Interviewer: The target is a conjugative transposon antirestriction protein from Lactococcus lactis: MTQKNSRTGQWFDLPSPEFERRLKWLGSKGIEPVVLDITGDVPFSVLKHIKVSDLNEVAQALEELDVEIIENLETFLAYETLEELIESDGKHFFFHGGDGMTEIAENLVKNGEISPYIDESDLMADYLDFEAIGRDLENSYNFFELPDGEMVEYVD

The starting design is a 90-residue minibinder: DDADVLPINIALEYRDADAAGAAGDDDDDVITAEELARQKRRFLRANRAKREERARQGGRRRRRRRRRREDYGENNEDRRAYLARRRRER

Co-folded model of the target and the binder:
């Protein structure tokens, strides 16, 4: 026998003013909202830690983040909490151009941007080996790769 | 745009049809289990379409970002601010 009568409820597509109004009404009656189901593309591993009463605000805040961050949210959450990520607007993550750390190292040296990472006097003492420089950057700093191959650096 | 937004769809359960009716505002607040399932299927289809569009746009955005950096060199103010910050934090 189907469970039709035990599963009545209402769907909302967040952010939603109707969702907010419904939560306020339930609160005014002392009724705790019960979540029947969640679907969508934000991972449940992220959403499960958020109070139902905060979900509308979080949904609004997530709309303002870069899509590359939102699509890979769990990866970025290894470096910042959700609150920190929303508050910083993702500005602590720098997307580097290049395929892999060798190319990134090459670009940084050629563009005169390597000195924040490696003292330029140390470069003149060694033969330029962009593969080795790339490994050193990867070992010393917080670089990570997204599924599409894009390299990102977290800067605390 | 709409393709850049990751969907979040949530269903709230009503504990009692009488309590939901006592909410009193509108019969549209309580729907049948069949309509609930139908709405979920609509969301799943819409979500898939958005996911596919995001994948297409992601490739174009990555290529545009890489091309811009190569074409314009060091004229990106955000990049200069980032590098200054990196230097301070070493």

How does it sit?

Designer: The structures and changes in binding are all computed from predicted interfaces, not measured. The binder's strand, Asn9 to Tyr14, pairs with target backbone on both sides, along Thr8 to Phe12 and Val34 to Thr39. Its first helix covers the target's Trp11 and offers arginines to acidic residues, while its second lies near the target's Phe94 and Val155.

Interviewer: What happens with isoleucine in place of the binder's Pro7, tyrosine in place of Arg15 and valine in place of Ile31?

Designer: Little change is expected, so the starting design stays. The pose shifts, but Ile7 keeps proline's backbone pairing with the target's Asp41 and adds a hydrogen bond there. Tyr15 trades the target's Val34 for Arg7, and Val31 finds no steady partner.

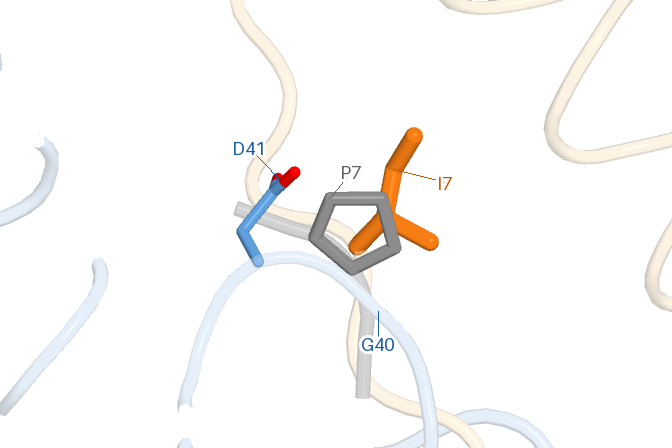
Isoleucine in place of Pro7 near the target's Gly40 and Asp41, with the old side chain gray, the new one orange and target residues blue. The close-ups each come from a single predicted structure, whose polar contacts are dashed; the description keeps to bonds found in a majority of the models.

Interviewer: And glycine in place of Ile8, glutamate in place of Arg85 and threonine in place of Arg87?

Designer: This variant is expected to hurt badly, and no reliable binding arrangement emerges. Ile8 nestles among the target's Leu14, Val42, Leu47 and Ala59, whereas both arginines contribute little contact. Emptying that hydrophobic pocket is the likeliest cause, though it is not isolated.

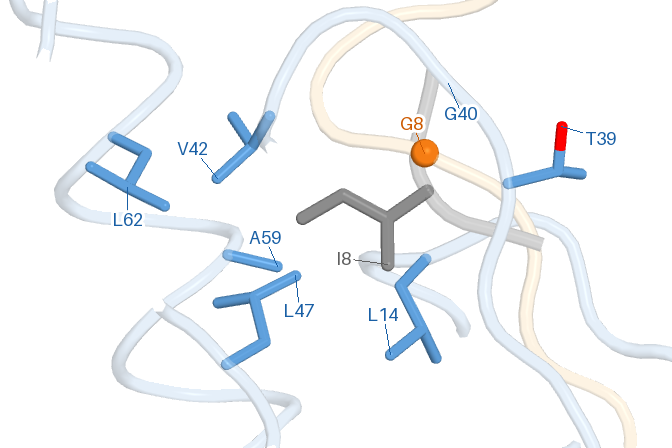
Glycine in place of Ile8, with the target's Leu14, Val42, Leu47 and Ala59.

Interviewer: What about valine in place of Ile8, lysine in place of Arg61 and tryptophan in place of Glu89?

Designer: Again they are expected to hurt greatly, leaving the placement uncertain. Valine is a carbon shorter and may underfill the pocket. However, Arg61's salt bridge to the target's Glu68 could also be disturbed, and the originally uninvolved position 89 becomes much bulkier.

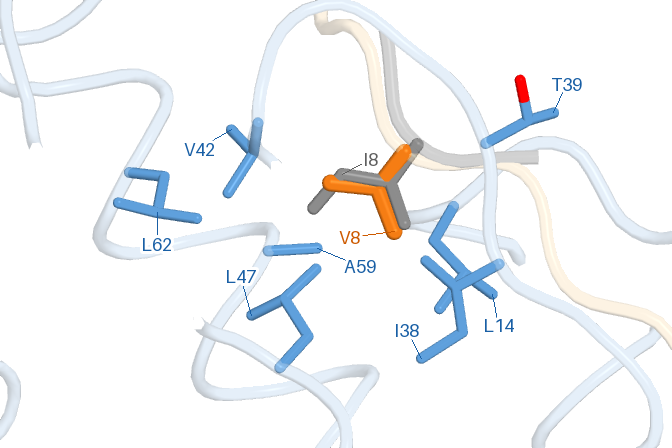
Valine in place of Ile8, with the target's Leu14, Leu47 and Ala59.

Interviewer: Arginine in place of Ala11, on its own?

Designer: That alone is expected to hurt severely, with no dependable pose. Ala11 fits against the target's Trp11 and Leu36 while its backbone pairs with Leu36 and Asp37. A long, charged side chain probably cannot fit there without disrupting the pairing.

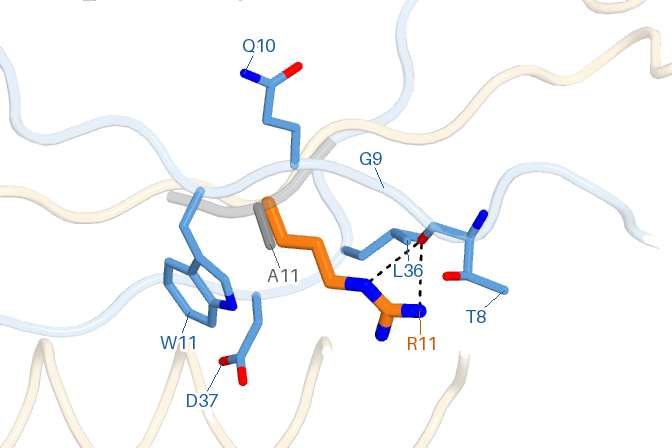
Arginine in place of Ala11 beside the target's Trp11, Leu36 and Asp37.

Interviewer: How about valine in place of Ile31, arginine in place of Phe43 and arginine in place of Tyr72?

Designer: These are expected to help, and the variant becomes the best design so far. Like phenylalanine, Arg43 lies against the target's Trp11, but it also forms a salt bridge with Asp13. Arg72, at a previously idle position, pairs with the target's Asp89. Val31 makes backbone hydrogen bonds to the target's Thr8 and Gly9, which isoleucine only grazed. Positive charge plausibly suits this acidic surface, but no single substitution can take the credit.

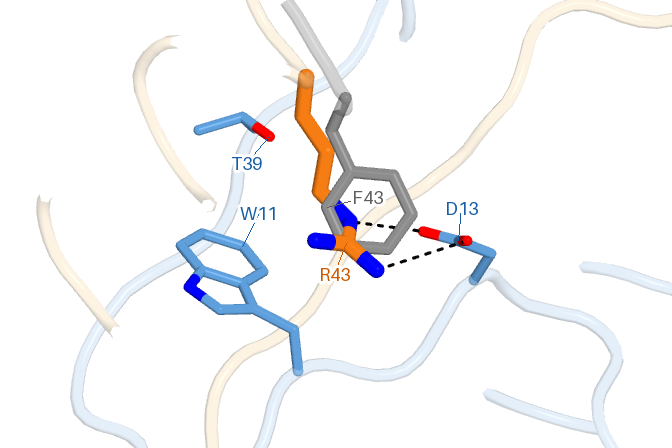
Arginine in place of Phe43, with the target's Trp11, Asp13 and Thr39.

Interviewer: Building on that, tryptophan in place of Tyr14?

Designer: It is expected to hurt a great deal. Tryptophan keeps the backbone bond to the target's Thr8 and reaches its Leu26, Ile31 and Pro33, but loses tyrosine's hydrogen bonds to Gln10 and Arg22. The extra hydrophobic contact apparently cannot make up for the hydroxyl.

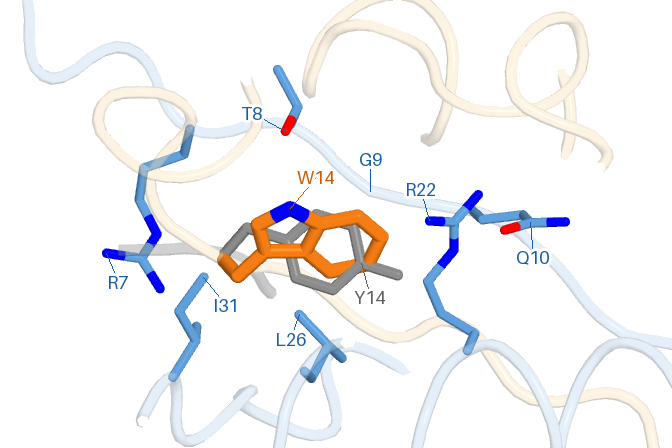
Tryptophan in place of Tyr14 among the target's Gln10, Arg22, Leu26 and Ile31.

Interviewer: Alanine in place of Arg43, serine in place of Arg72 and lysine in place of Leu83?

Designer: Together they are expected to hurt heavily, and the binder has no convincing placement. Alanine and serine cannot form the salt bridges to the target's Asp13 and Asp89. Lysine brings charge to where leucine rested on the target's nonpolar Phe94, Pro116 and Val155. Any of these could matter.

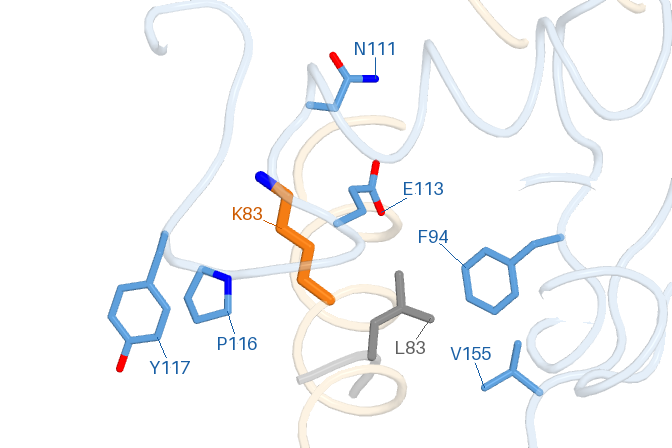
Lysine in place of Leu83 near the target's Phe94, Pro116 and Val155.

Interviewer: What does tyrosine in place of Leu6 do?

Designer: It is expected to make little difference and is not kept. Leucine touches the target's Asp41, while tyrosine lies against Asp13 instead. This loop position seems able to exchange partners at little cost.

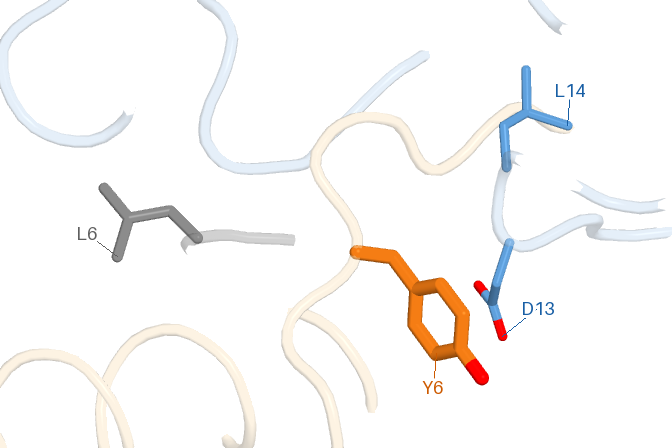
Tyrosine in place of Leu6 near the target's Asp13 and Leu14, with the old binder laid onto the new pose.

Interviewer: And leucine in place of Arg86?

Designer: Predicted binding stays about level, so arginine remains. Both side chains rest on the target's Val155, suggesting that this contact needs carbon atoms more than charge.

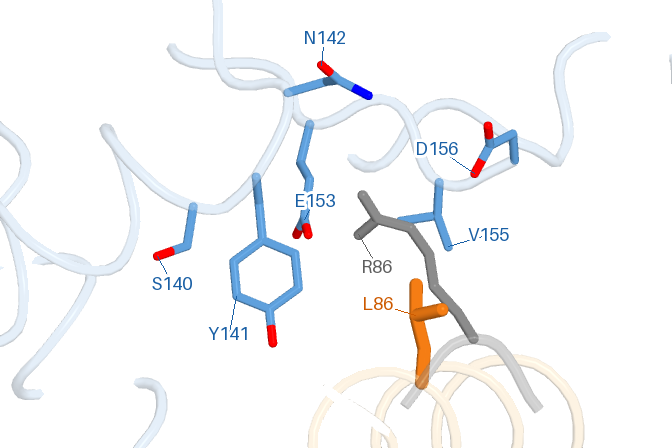
Leucine in place of Arg86 near the target's Val155 and Asp156.

Interviewer: What of isoleucine in place of Glu13, glutamate in place of Asp26 and leucine in place of Arg43?

Designer: Those are expected to hurt considerably. Leu43 still touches the target's Trp11 but gives up the salt bridge to Asp13. Ile13 keeps its backbone pairing with the target's Val34 and adds contact with Thr8 and Leu36, while position 26 stays disengaged. The binder's Tyr14 also loses its hydrogen bond to the target's Gln10, so either lost polar interaction may contribute.

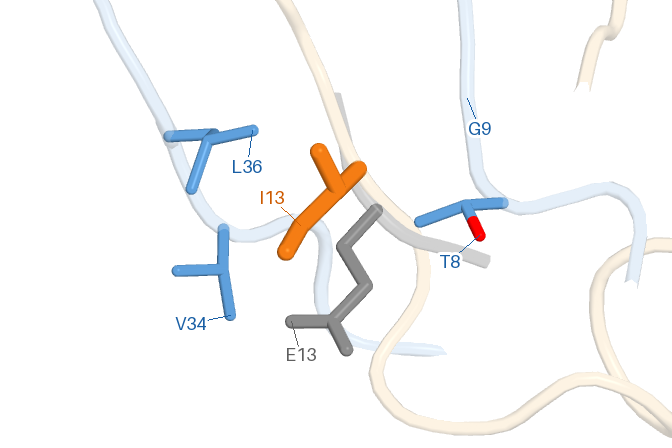
Isoleucine in place of Glu13, with the target's Thr8, Val34 and Leu36.

Interviewer: Lysine in place of Arg86?

Designer: No real change is expected, and the best design so far stands. Lysine leans on the target's Val155 as arginine and leucine do, which fits a tolerant position.

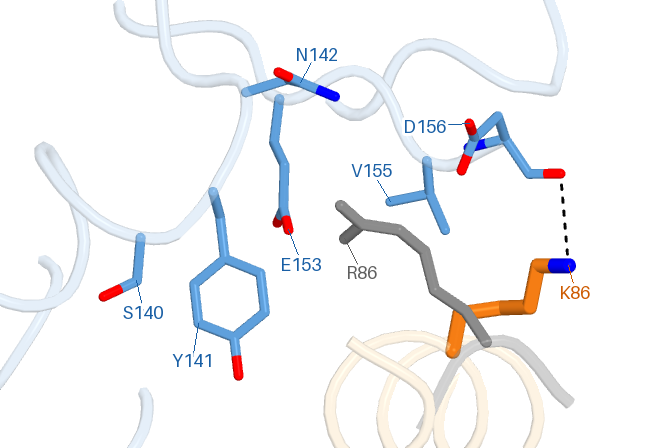
Lysine in place of Arg86 near the target's Val155 and Asp156.

Interviewer: Serine in place of Ile10, valine in place of Ala22 and tyrosine in place of Asp26?

Designer: The combination is expected to hurt sharply. Ile10 fills a hydrophobic patch formed by the target's Leu14, Phe19, Val35 and Ile38. Serine leaves it, and its backbone pairs with the target's Thr39 instead of Phe12. The pose shifts, and the binder's Ile8 loses the target's Leu14 and Leu47. Positions 22 and 26 make little contact before or after, so I suspect the serine.

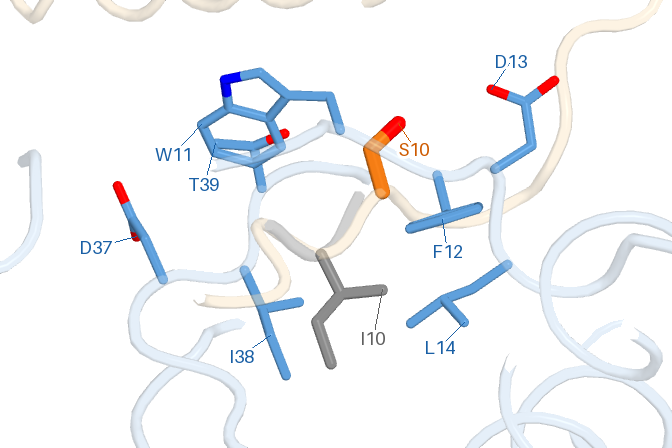
Serine in place of Ile10, with the target's Phe12, Leu14, Ile38 and Thr39.

Interviewer: How do glutamine in place of Glu13, alanine in place of Arg43 and leucine in place of Arg72 fare?

Designer: They are expected to hurt markedly, and no trustworthy pose results. Glutamine could in principle preserve the backbone pairing with the target's Val34, but the salt bridges to Asp13 and Asp89 become impossible. That points toward the arginines without separating their roles.

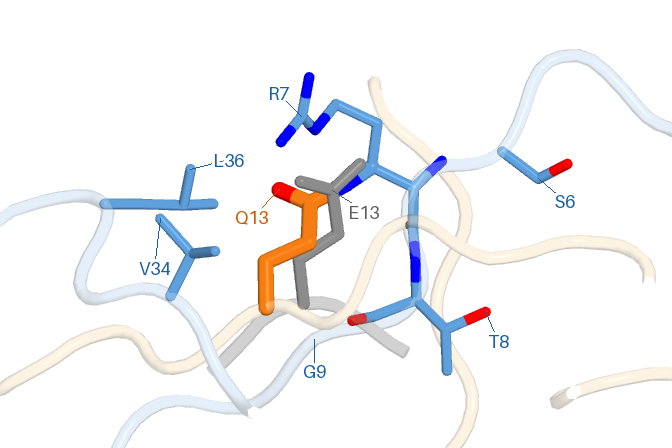
Glutamine in place of Glu13 near the target's Val34 and Leu36.

Interviewer: Lysine in place of Pro7, isoleucine in place of Val31 and asparagine in place of Arg54?

Designer: This set is expected to hurt substantially. Lys7 and Ile31 preserve their backbone bonds to the target. Asn54, however, loses arginine's salt bridges to the target's Asp41 and Glu71 and its contact with Val67. A short, neutral side chain facing that acidic pair is the most plausible culprit.

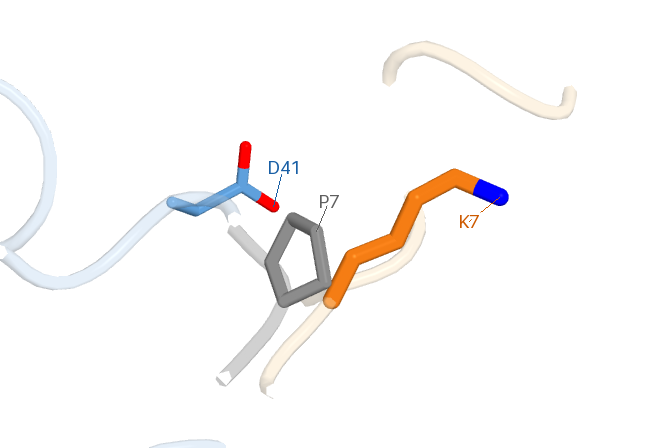
Lysine in place of Pro7 beside the target's Asp41.

Interviewer: What about glutamine in place of Asn9?

Designer: That substitution is expected to help, and it joins the best design so far. Glutamine keeps the hydrogen bond to the target's Asp13, the backbone pairing with Thr39 and the packing against Trp11 and Thr39. It gives up a side-chain hydrogen bond to Thr39 but now also lies against Asp13 and Gly40. The extra methylene seems to give a snugger fit while retaining the amide.

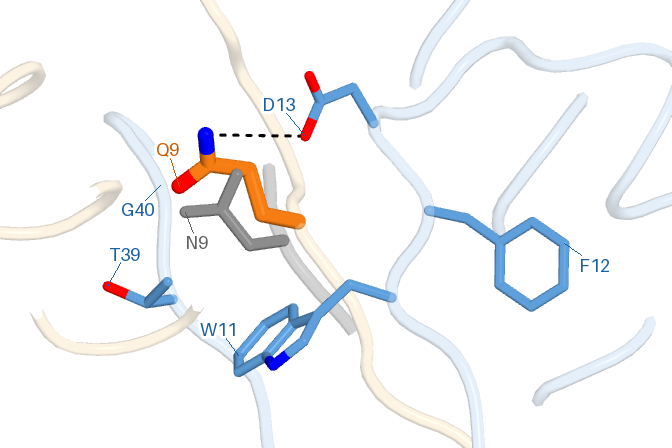
Glutamine in place of Asn9 among the target's Trp11, Asp13, Thr39 and Gly40.

Interviewer: From there, methionine in place of Glu70?

Designer: The expected effect is negligible, and glutamate stays. Neither residue makes steady contact with the target in this pose.

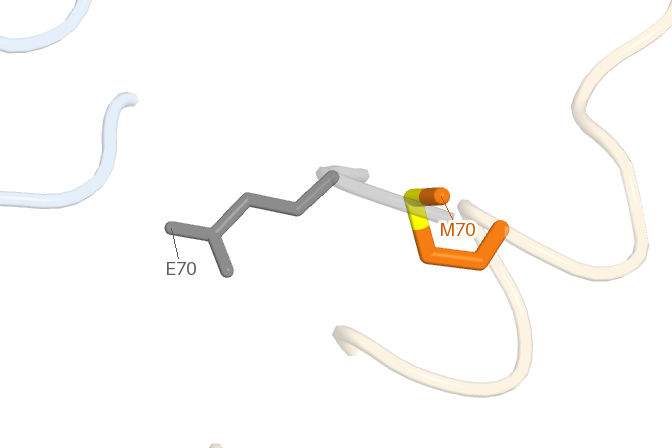
Methionine in place of Glu70, with the old binder laid onto the new pose and no target residue close enough to draw.

Interviewer: And isoleucine in place of Pro7, tryptophan in place of Tyr14 and glutamine in place of Arg64?

Designer: They are expected to hurt. Trp14 again gains hydrophobic contact but lacks the hydrogen bonds to the target's Gln10 and Arg22. As the pose shifts, Ile7 lies against the target's Gly40 and Asp41, whereas proline reached Leu62 and Glu63. Position 64 stays out of contact. Tryptophan's earlier result alone makes it the main suspect.

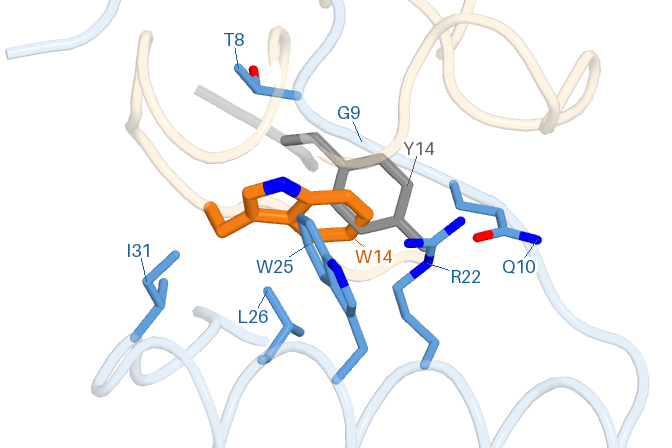
Tryptophan in place of Tyr14, with the target's Gln10, Arg22, Leu26 and Ile31.

Interviewer: Which design comes out best overall?

Designer: The one carrying Gln9, Val31, Arg43 and Arg72, which has a confidently modelled interface and is predicted to bind far better than the start: DDADVLPIQIALEYRDADAAGAAGDDDDDVVTAEELARQKRRRLRANRAKREERARQGGRRRRRRRRRREDRGENNEDRRAYLARRRRER

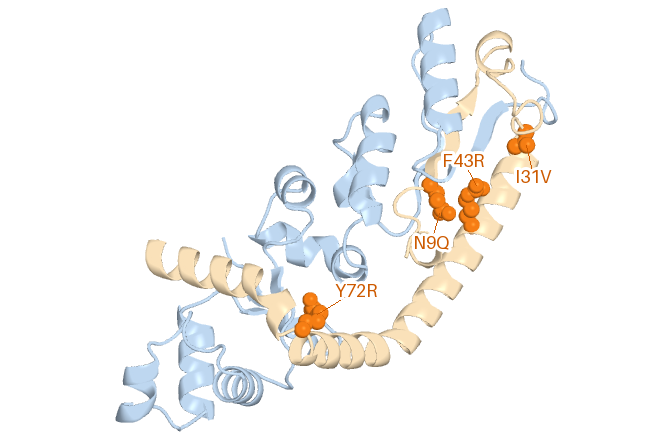
The final complex, with the target pale blue, the binder pale orange and side chains that differ from the start as orange spheres.

Interviewer: So what does this target want from a binder?

Designer: The predictions favor a strand paired on both sides, with closely fitted side chains. On the binder, that means isoleucines at 8 and 10 for the hydrophobic patches, glutamine at 9, a small alanine at 11, and tyrosine at 14 to hydrogen bond with the target's Gln10 and Arg22.

Around the strand, they favor Arg43 spanning the target's Trp11 and Asp13, Arg54 facing its Asp41 and Glu71, and nonpolar Leu83 against its Pro116 and Val155. That evidence comes from combined substitutions, and Arg72's role is less certain still, since its salt bridge is absent from the final model. Binder positions 6, 70 and 86 tolerate the replacements tried.

The predictions argue against shrinking the binder's isoleucines at 8 and 10, crowding position 11, trading Tyr14's hydroxyl for a larger ring, or removing arginines that pair with the target's acidic residues.